The target is a DUF3836 domain-containing protein from Bacteroidota, and the binder is an antibody Fv with a heavy chain (H:) and a light chain (L:).

Target sequence: MRVSIIIALLSIIYVQTASAQKVYSTDRQYQADVKVFVVDHEYQADLIVYKTDKDYRAKKSENKGIWFFTTKEYQADKKVFFVDHEYQADLKVYFTDKEYRAGWKKNDKKPLMY

Starting binder, the first template: VH: EVQLVQSGPELKKPGASVKVSCKASGYTFNFVRLNWVRQAPGQGLEWMGWIEYFAGTPTYADDFKGRFVFSLDTSVSTAYLQISSLKAEDTAVYYCERRGTKDNWGQGTLVTVSS VL: DIQVTQSPSSLSASVGDRVTITCITSTDAKNNLNWYQQKPGKVPKLLISGASRLQPGVPSRFSGSGSGTDFTLTISSLQPEDVATYYCLQLGPLPRTFGQGTKVEIK

Predicted structure:
């Protein structure tokens, strides 16, 4: 019984440290895999993203809303183009400063970041 | 809602440098791309370029490659425009602008370059 | 380098008149063209995005049309508060390029 509680707590902690996807922000729309619009509120978003500055978190790519921005295109798992207006976008993203809030809100759009 | 608050007016001599700040308030990290726009007295708007907030990558229009440098301090959600070797023709109002669900402009910073 | 030519450079019209401002780009912008209004001493205000999308809070007398290289801003019935300088912005291919502006005045 107590061992199961400890395993469950460790599993919760482990899930909160999900691996990041490597993302390259391109300034050329034709290079992008996904067009992204950044929204002002969580309820507007398809995906809540936590940005990490730690490159070691991006060793194994997981599609769970943790992003590490690369400076080199060839390193990226996905290339995004940030659009000016919502109607131009494939994907609406809200950036959070709370990692535990990161994740998909619209599961039908999840394949955009495979 | 995001507000862009720019630093106050600057009076400079030719050859000096200036650093204009643009601070995002109301949200801690809610813009990706910040544009800089120049308007000389009595003249039209000029797009100077942008900086990618999360990646810190600047893009400059051709006329602004060189003496104009965009930078960011992400810890305080602030963008900077630095102009070196100031010339009289650099006299203008400089705006920061972000795209979003609504139009969002800073109030503008007047830089005056005069002997 | 991209050229954006706005016509006319200035105009004077009576209250109630239909006002038309044109914007011609040297490159195919598709629908990536914005219209801004700037009143003296104020920051620019977005009126129209994506060539024809009226922004919230903008009076319905403003409309935008066009695609590709030829774009039009129309004020169906000019009002005194519409005295301003109007700019188009090409924001498709880089560099983003403003037109030179159109100053609108009341006779």
């Amino acid at each position: 019984m107590r061992v199961s509680i400890i395993i469950a707590l460790l599993s919760i902690i482990y899930v909160q440290t999900a691996s990041a996807q490597k993302v390259y922000s391109t300034d050329r729309q034709y290079q992008a895999d996904v067009k992204v619009f950044v929204v002002d509120h969580e309820y507007q978003a398809d995906l809540i993203v936590y940005k990490t500055d730690k490159d070691y978190r991006a060793k194994k790519s997981e599609n769970k809303g943790i992003w590490f921005f690369t400076t080199k295109e060839y390193q990226a798992d996905k290339k995004v183009f940030f659009v000016d207006h919502e109607y131009q976008a494939d994907l609406k993203v809200y950036f959070t400063d709370k990692e535990y809030r990161a994740g998909w809100k619209k599961n039908d759009k999840k394949p955009l970041m495979y | 809602e995001v507000q862009l608050v720019q630093s106050g007016p600057e009076l400079k001599k030719p050859g000096a440098s200036v650093k204009v700040s643009c601070k995002a308030s109301g949200y801690t990290f809610n813009f990706v791309r910040l544009n800089w726009v120049r308007q000389a007295p009595g003249q039209g708007l000029e797009w100077m370029g942008w900086i990618e907030y999360f990646a810190g990558t600047p893009t400059y229009a051709d006329d602004f490659k060189g003496r104009f440098v965009f930078s960011l301090d992400t810890s305080v959600s602030t963008a900077y425009l630095q102009i070196s070797s100031l010339k009289a023709e650099d006299t203008a109002v400089y705006y920061c602008e972000r795209r979003g669900t609504k139009d969002n402009w800073g109030q503008g910073t007047l830089v005056t370059v005069s002997s | 380098d991209i050229q954006v030519t706005q016509s006319p450079s200035s105009l004077s019209a009576s209250v109630g008149d239909r006002v038309t401002i044109t914007c011609i780009t040297s490159t195919d912008a598709k629908n990536n063209l914005n219209w801004y209004q700037q009143k003296p001493g104020k920051v620019p205000k977005l009126l129209i995005s994506g060539a024809s999308r009226l922004q919230p809070g903008v009076p319905s007398r403003f409309s935008g049309s066009g695609s590709g290289t030829d774009f039009t801003l129309t004020i169906s019935s000019l009002q005194p508060e519409d005295v301003a300088t109007y700019y188009c912005l090409q924001l498709g291919p880089l560099p983003r390029t403003f037109g030179q502006g159109t100053k609108v005045e009341i006779k």

Every structure here is a computed model, and the outcomes come from predicted interface scoring, not from measured affinities. Residues are numbered sequentially along each chain.

## Variant 1: H:F29A/H:F54W/L:G50T

Problem: H:F29A trims an aromatic side chain in CDR-H1, H:F54W enlarges one in CDR-H2, and L:G50T gives a CDR-L2 glycine a small polar side chain. How does the set compare with the template?

Solution: The predicted effect is neutral, so the template stays. H:F29 has no steady target contact, and neither does H:A29. H:W54 still packs on the target's K51, F69 and F95, and adds a backbone hydrogen bond to K51. At L:50, a side-chain hydrogen bond to Y87 replaces one from the backbone. Perhaps little changes because tryptophan, like phenylalanine, is a large aromatic.

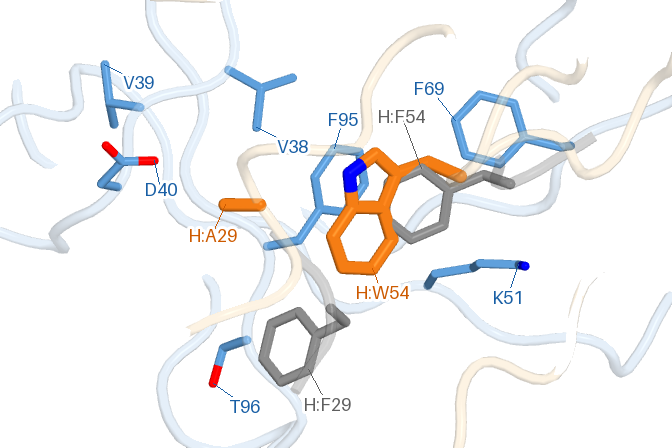
H:F54W and H:F29A beside target residues K51, F69, F95 and D40, with the old side chains gray, the new ones orange and the target blue. Here and below, any dashes link polar atoms that lie close in one sampled model; some don't hold up in repeat predictions, and the text doesn't count them.

## Variant 2: H:T57K/H:D103R/L:G92N

Problem: H:T57K puts a long, positively charged side chain in CDR-H2, H:D103R reverses a charge in CDR-H3, and L:G92N adds a polar side chain in CDR-L3. Does the set help?

Solution: This variant is predicted to improve binding, and it becomes the template. H:T57 touches nothing steadily, whereas the side chain of H:K57 hydrogen-bonds to the backbone of S25. H:R103 makes no steady contact, and L:N92 only grazes F81. The whole pose also shifts: H:A55 now packs on F69 and H:R99 on F37, while the salt bridge from H:R98 to D40 is lost. Lysine's longer reach may contribute, but the three mutations are not separated.

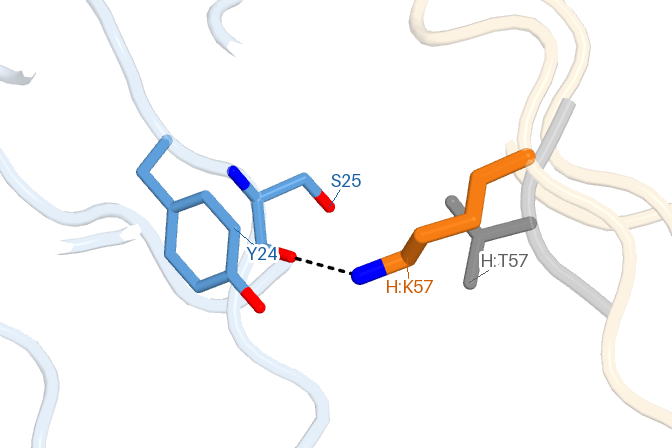
H:T57K beside target residues Y24 and S25.

## Variant 3: H:A55I/L:L91N

Problem: H:A55I enlarges a hydrophobic side chain in CDR-H2, and L:L91N swaps a hydrophobic one for a polar one in CDR-L3. Which way does the prediction move?

Solution: Predicted binding is stronger, and this variant is carried forward. H:A55 packs on F69 alone; H:I55 packs on F69 and T71. L:L91 has only a marginal contact with D84, and L:N91 has none that is steady. Nearby, H:F54 gains packing on F82 and H:N30 a hydrogen bond to D40, although H:K57 loses its bond to S25. The larger hydrophobic surface of isoleucine plausibly helps, though the pair is not tested apart.

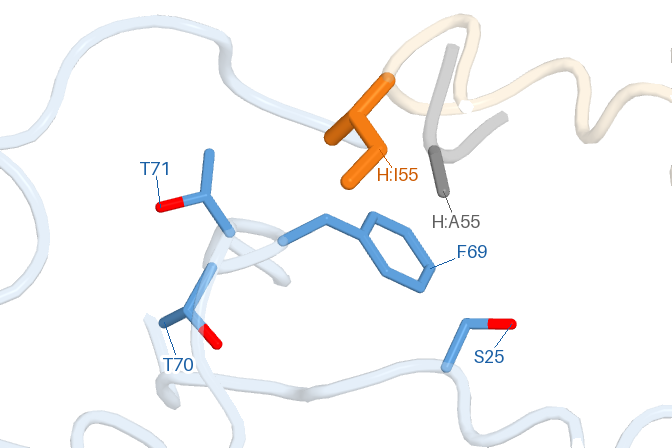
H:A55I beside target residues S25, F69, T70 and T71.

## Variant 4: H:R33T/L:N34H/L:G50Q

Problem: H:R33T replaces a long, charged side chain in CDR-H1 with a short, uncharged one. L:N34H introduces a ring in CDR-L1, and L:G50Q a longer polar side chain in CDR-L2. Can the interface absorb all three?

Solution: By the model, this variant is far less likely to bind, and the template stays. The side chain of H:R33 hydrogen-bonds to the backbone of F82; H:T33 has no steady contact. L:Q50 packs on H85 but gives up the backbone bond to Y87, and L:H34 contributes nothing steady. The salt bridge from L:R96 to D84 also disappears. Threonine is probably too short to do arginine's work, but the share of each mutation is unknown.

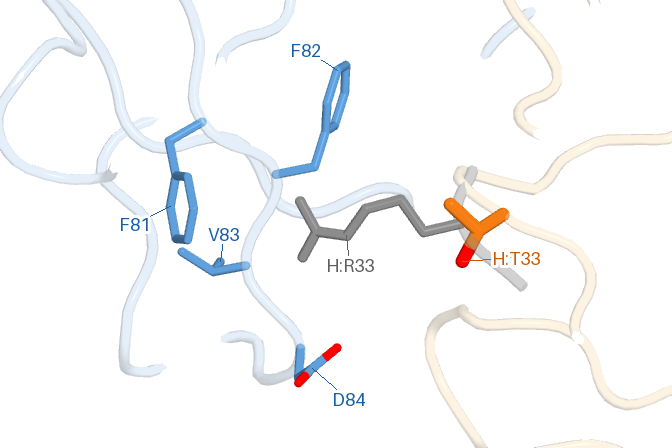
H:R33T beside target residues F81, F82, V83 and D84.

## Variant 5: H:R33S/H:F54I

Problem: H:R33S puts a small polar residue at the same CDR-H1 position, and H:F54I exchanges an aromatic for a branched aliphatic in CDR-H2. What does the pair do?

Solution: The pair is predicted to be strongly deleterious, so the template is unchanged. H:S33 loses the hydrogen bond to the backbone of F82. H:I54 keeps its packing on K51, F69 and F95, but not on F82. H:R98 gains a salt bridge with D40, which evidently does not compensate. Serine, like threonine, lacks arginine's length and charge; how much of the drop belongs to H:F54I is not yet clear.

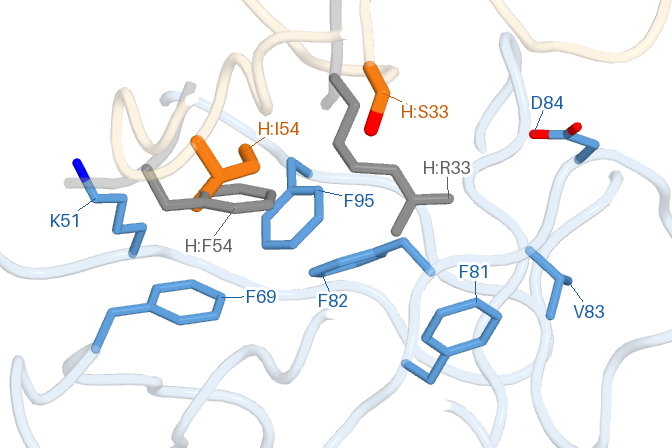
H:F54I and H:R33S beside target residues K51, F69, F82, D84 and F95.

## Variant 6: H:N30T/H:F54I/H:R99I

Problem: H:N30T makes a modest polar swap in CDR-H1, H:F54I returns, and H:R99I removes a positive charge from CDR-H3. Where does this combination land?

Solution: It is predicted to impair binding, and the template remains. H:N30 loses its hydrogen bond to D40, and H:I54 again lacks the contact with F82. H:R99 packs on F37, hydrogen-bonds to the backbone of V38 and forms a salt bridge with D40; H:I99 only packs on D84. An uncharged isoleucine cannot form a salt bridge, a likely part of the loss, though H:R98 picks up one with D40. No single mutation can be blamed.

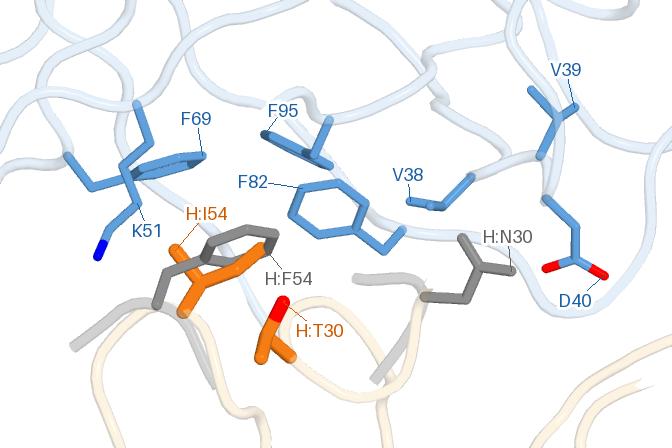
H:F54I and H:N30T beside target residues V38, D40, K51, F69, F82 and F95.

## Variant 7: H:F29Q/H:F54P/L:R53K

Problem: H:F29Q turns an aromatic polar in CDR-H1, H:F54P places proline in CDR-H2, and L:R53K keeps a positive charge in CDR-L2. Is this set tolerated?

Solution: Predicted binding is much weaker, and the template stays. H:F54 packs on K51, F69, F82 and F95, while H:P54 keeps only a faint contact with K51. H:Q29 still packs on D97 but loses F95. L:K53 packs on Y87 just as L:R53 does. The missing aromatic packing at H:54 is a reasonable suspect, but the variant does not isolate it.

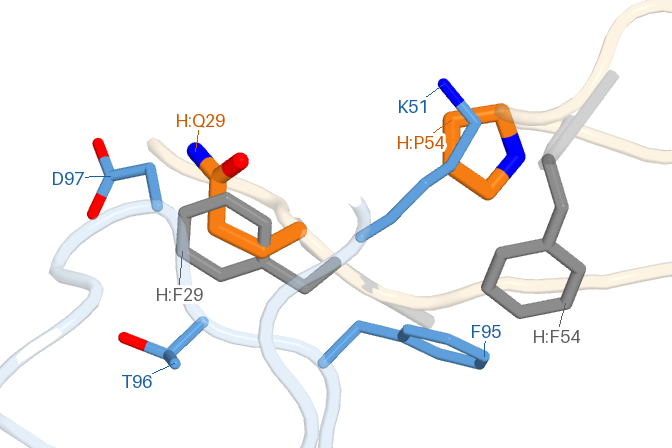
H:F54P and H:F29Q beside target residues K51, F95, T96 and D97, with the old binder laid onto the new pose.

## Variant 8: H:W50R/L:N92Q/L:L94K

Problem: H:W50R replaces a large aromatic with a positive charge in CDR-H2. In CDR-L3, L:N92Q lengthens a polar side chain and L:L94K swaps a hydrophobic one for a charged one. Do the new charges pay off?

Solution: The predicted effect is strongly negative, and nothing is carried forward. H:W50 packs on D27, and H:R50 forms a salt bridge with it instead. L:Q92 trades a hydrogen bond to Q29 for packing on F81, and L:K94 scarcely meets D27, where L:L94 packs. The new salt bridge apparently fails to repay the other changes, but the contacts do not show which mutation matters most.

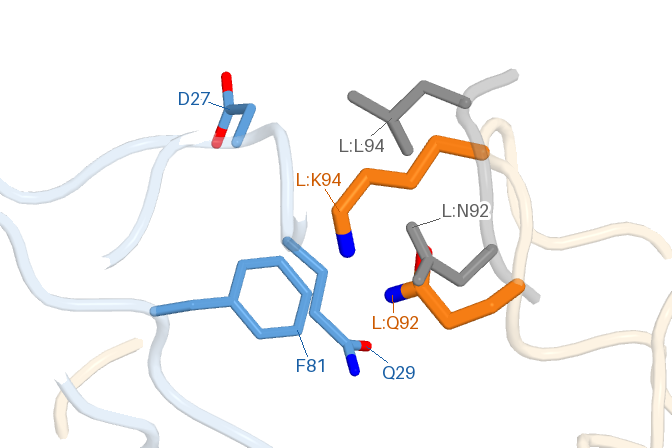
L:N92Q and L:L94K beside target residues D27, Q29 and F81.

## Variant 9: L:L94I

Problem: L:L94I, alone in CDR-L3, exchanges one aliphatic residue for another of the same size but different branching. Can so small a change register?

Solution: This mutation is predicted to be beneficial, and the variant becomes the template. L:I94 packs on D27, exactly as L:L94 does. The differences lie elsewhere: H:W50 gains a hydrogen bond to D27 and H:K57 regains one to the backbone of S25, while H:N30 loses its bond to D40. Isoleucine's shape may suit this arrangement better, but its own contact does not explain the gain.

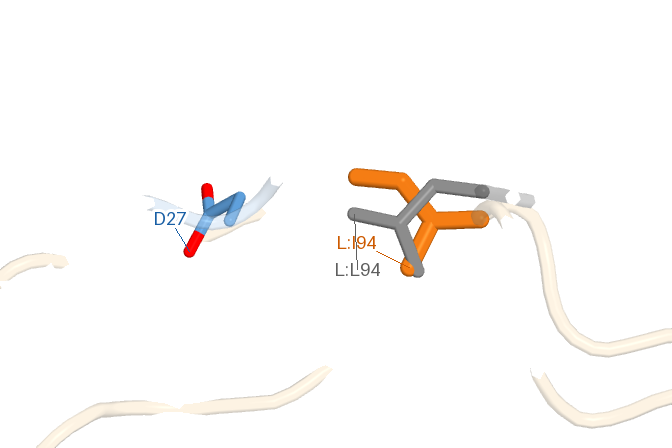
L:L94I beside target residue D27.

## Variant 10: H:V32F/H:K102E

Problem: H:V32F enlarges a hydrophobic side chain in CDR-H1, and H:K102E reverses a charge in CDR-H3. What follows?

Solution: By the model, this variant is far less likely to bind, so the template holds. H:F32 packs on V38 and F82, as H:V32 does, but H:R33 loses both its hydrogen bond to the backbone of F82 and its packing there. H:E102 makes a backbone hydrogen bond to D40, yet brings its negative charge near that negative residue. Repulsion there and excess bulk at H:32 are both plausible causes, not separated here.

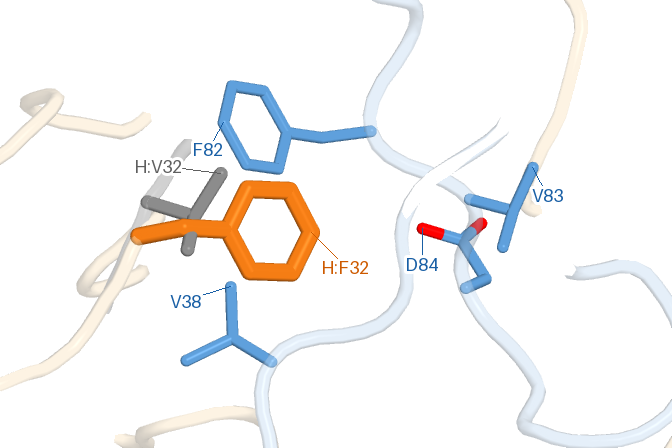
H:V32F beside target residues V38, F82, V83 and D84.

## Variant 11: H:F54I

Problem: H:F54I now stands alone in CDR-H2. What does it do without companions?

Solution: It is predicted to impair binding severely, and the template stays. H:I54 keeps the backbone hydrogen bond to K51 and the packing on K51, F69 and F95, but loses F82. H:I55 also lets go of T71, and H:W50 and H:K57 lose hydrogen bonds to D27 and Y24. Since this is the only mutation, the predicted loss is its own. The likely reason is that isoleucine lacks the aromatic ring that suits a phenylalanine-rich surface.

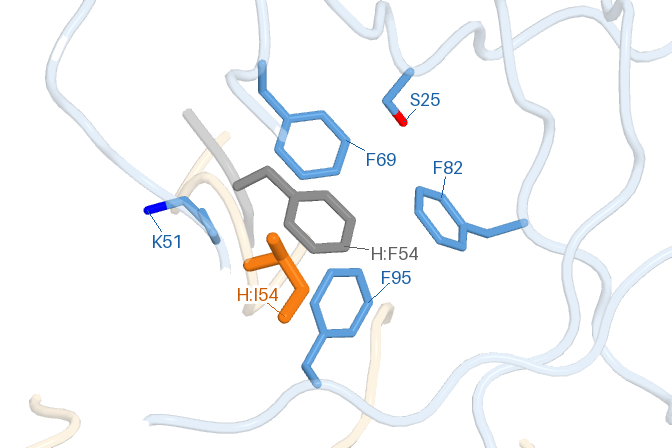
H:F54I beside target residues S25, K51, F69, F82 and F95.

## Variant 12: H:V32F

Problem: H:V32F is also tried alone in CDR-H1. Is the larger hydrophobic side chain acceptable by itself?

Solution: No; predicted binding is far weaker, and the template is kept. H:F32 packs on V38 but no longer on F82, and hydrogen bonds from H:W50 to D27 and L:S49 to Y87 vanish. Phenylalanine is probably too bulky for a place that valine fills well.

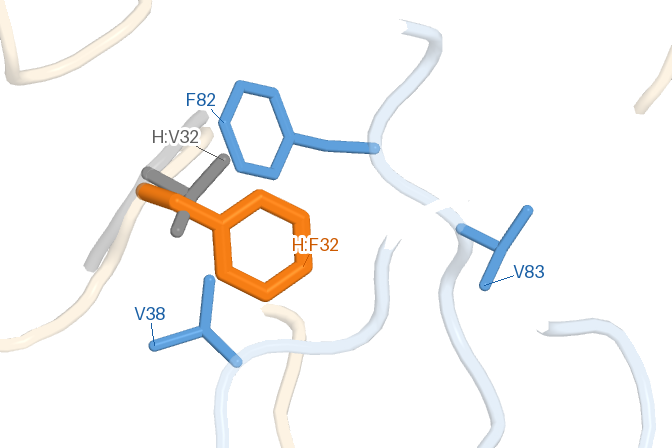
H:V32F beside target residues V38, F82 and V83.

## Variant 13: H:F31S/H:F54I/L:I94L

Problem: H:F31S makes a CDR-H1 aromatic small and polar, H:F54I recurs, and L:I94L restores leucine in CDR-L3. How does the trio fare?

Solution: It is predicted to be strongly deleterious, and the template stays. H:31 has no steady contact before or after, and L:L94 still packs on D27. H:I54 again misses F82, and H:W50 loses both packing and a hydrogen bond at D27. The lost aromatic at H:54 is enough to expect a large drop; what the other two add is unresolved.

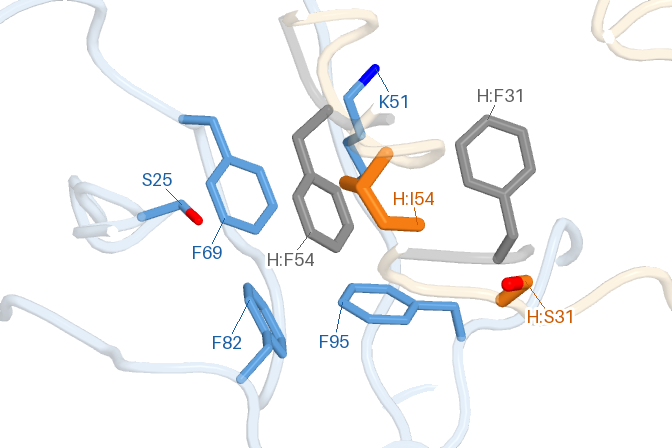
H:F54I and H:F31S beside target residues S25, K51, F69, F82 and F95.

## Variant 14: H:E52I

Problem: H:E52I replaces a negative charge in CDR-H2 with a hydrophobic side chain. Does it matter?

Solution: The predicted effect is negative, and the template is retained. H:E52 has no steady target contact, and H:I52 merely brushes S25. The visible losses are next door: H:F54 no longer packs on F69 or F82, nor H:I55 on T71. The mutation may disturb its neighbors, but the contacts do not show how.

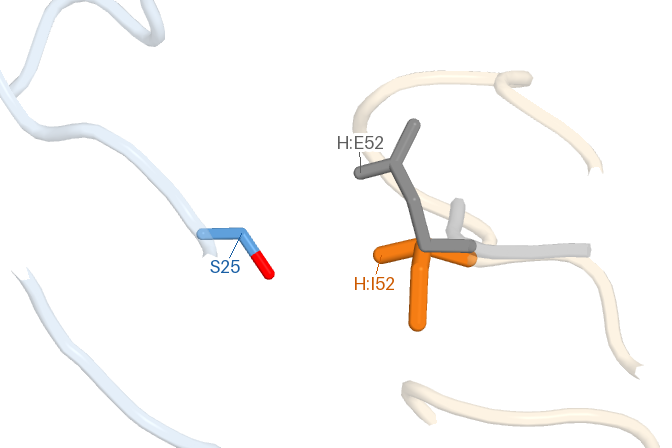
H:E52I beside target residue S25.

## Variant 15: H:F31S/H:F54I

Problem: H:F31S and H:F54I now appear together, with L:I94 left in place. What is the result?

Solution: Predicted binding is again much weaker, and the template stands. H:I54 loses F82 and also the backbone hydrogen bond to K51. H:S31 makes no steady contact, while H:W50 loses D27. The absent aromatic ring at H:54 remains the likeliest reason; any effect of H:F31S is hidden beneath it.

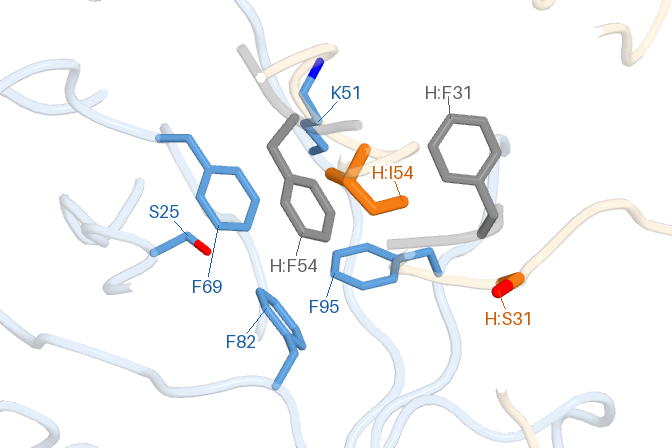
H:F54I and H:F31S beside target residues S25, K51, F69, F82 and F95.

## The overall best design

The best design is variant 9, which carries H:A55I, H:T57K, H:D103R, L:L91N, L:G92N and L:L94I. It is predicted to bind far better than the starting binder.

Final binder: VH: EVQLVQSGPELKKPGASVKVSCKASGYTFNFVRLNWVRQAPGQGLEWMGWIEYFIGKPTYADDFKGRFVFSLDTSVSTAYLQISSLKAEDTAVYYCERRGTKRNWGQGTLVTVSS VL: DIQVTQSPSSLSASVGDRVTITCITSTDAKNNLNWYQQKPGKVPKLLISGASRLQPGVPSRFSGSGSGTDFTLTISSLQPEDVATYYCLQNNPIPRTFGQGTKVEIK

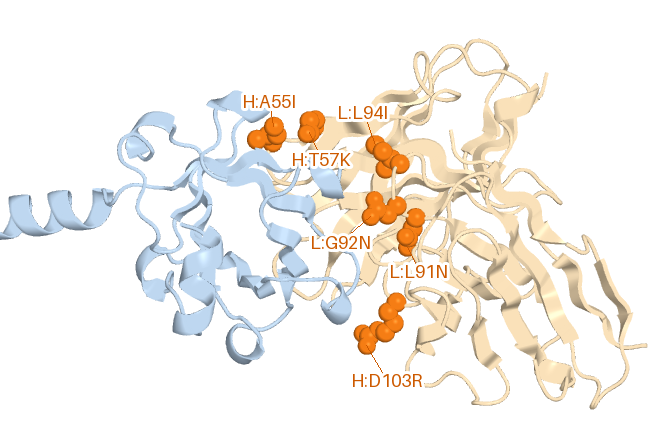
The whole final complex, with the target pale blue, the binder pale orange and the side chains that differ from the start shown as orange spheres.

## What this target wants from a binder

The predictions favor a large aromatic at H:54, against K51, F69, F82 and F95. Phenylalanine serves best; tryptophan is neutral in its one combined test. Avoid isoleucine, which is harmful even alone, and probably proline.

At H:32, keep a compact hydrophobic such as valine against V38 and F82, and avoid phenylalanine. Arginine at H:33 reaches the backbone of F82 and also D84; serine and threonine both accompany large predicted losses, though never alone.

Around these, isoleucine at H:55 and lysine at H:57 appear in improved designs, covering F69 and T71 and reaching Y24 and S25, but each arrives with other mutations. Keeping H:E52 is favored, even without a steady contact of its own.

Near D27, the predictions favor isoleucine at L:94 and tryptophan at H:50. Positive charges there look risky despite D27's negative charge, though they are tested only together. Elsewhere, positive charge suits D84, where L:R96 forms a salt bridge, while a negative residue near D40, such as H:E102, is best avoided as a precaution.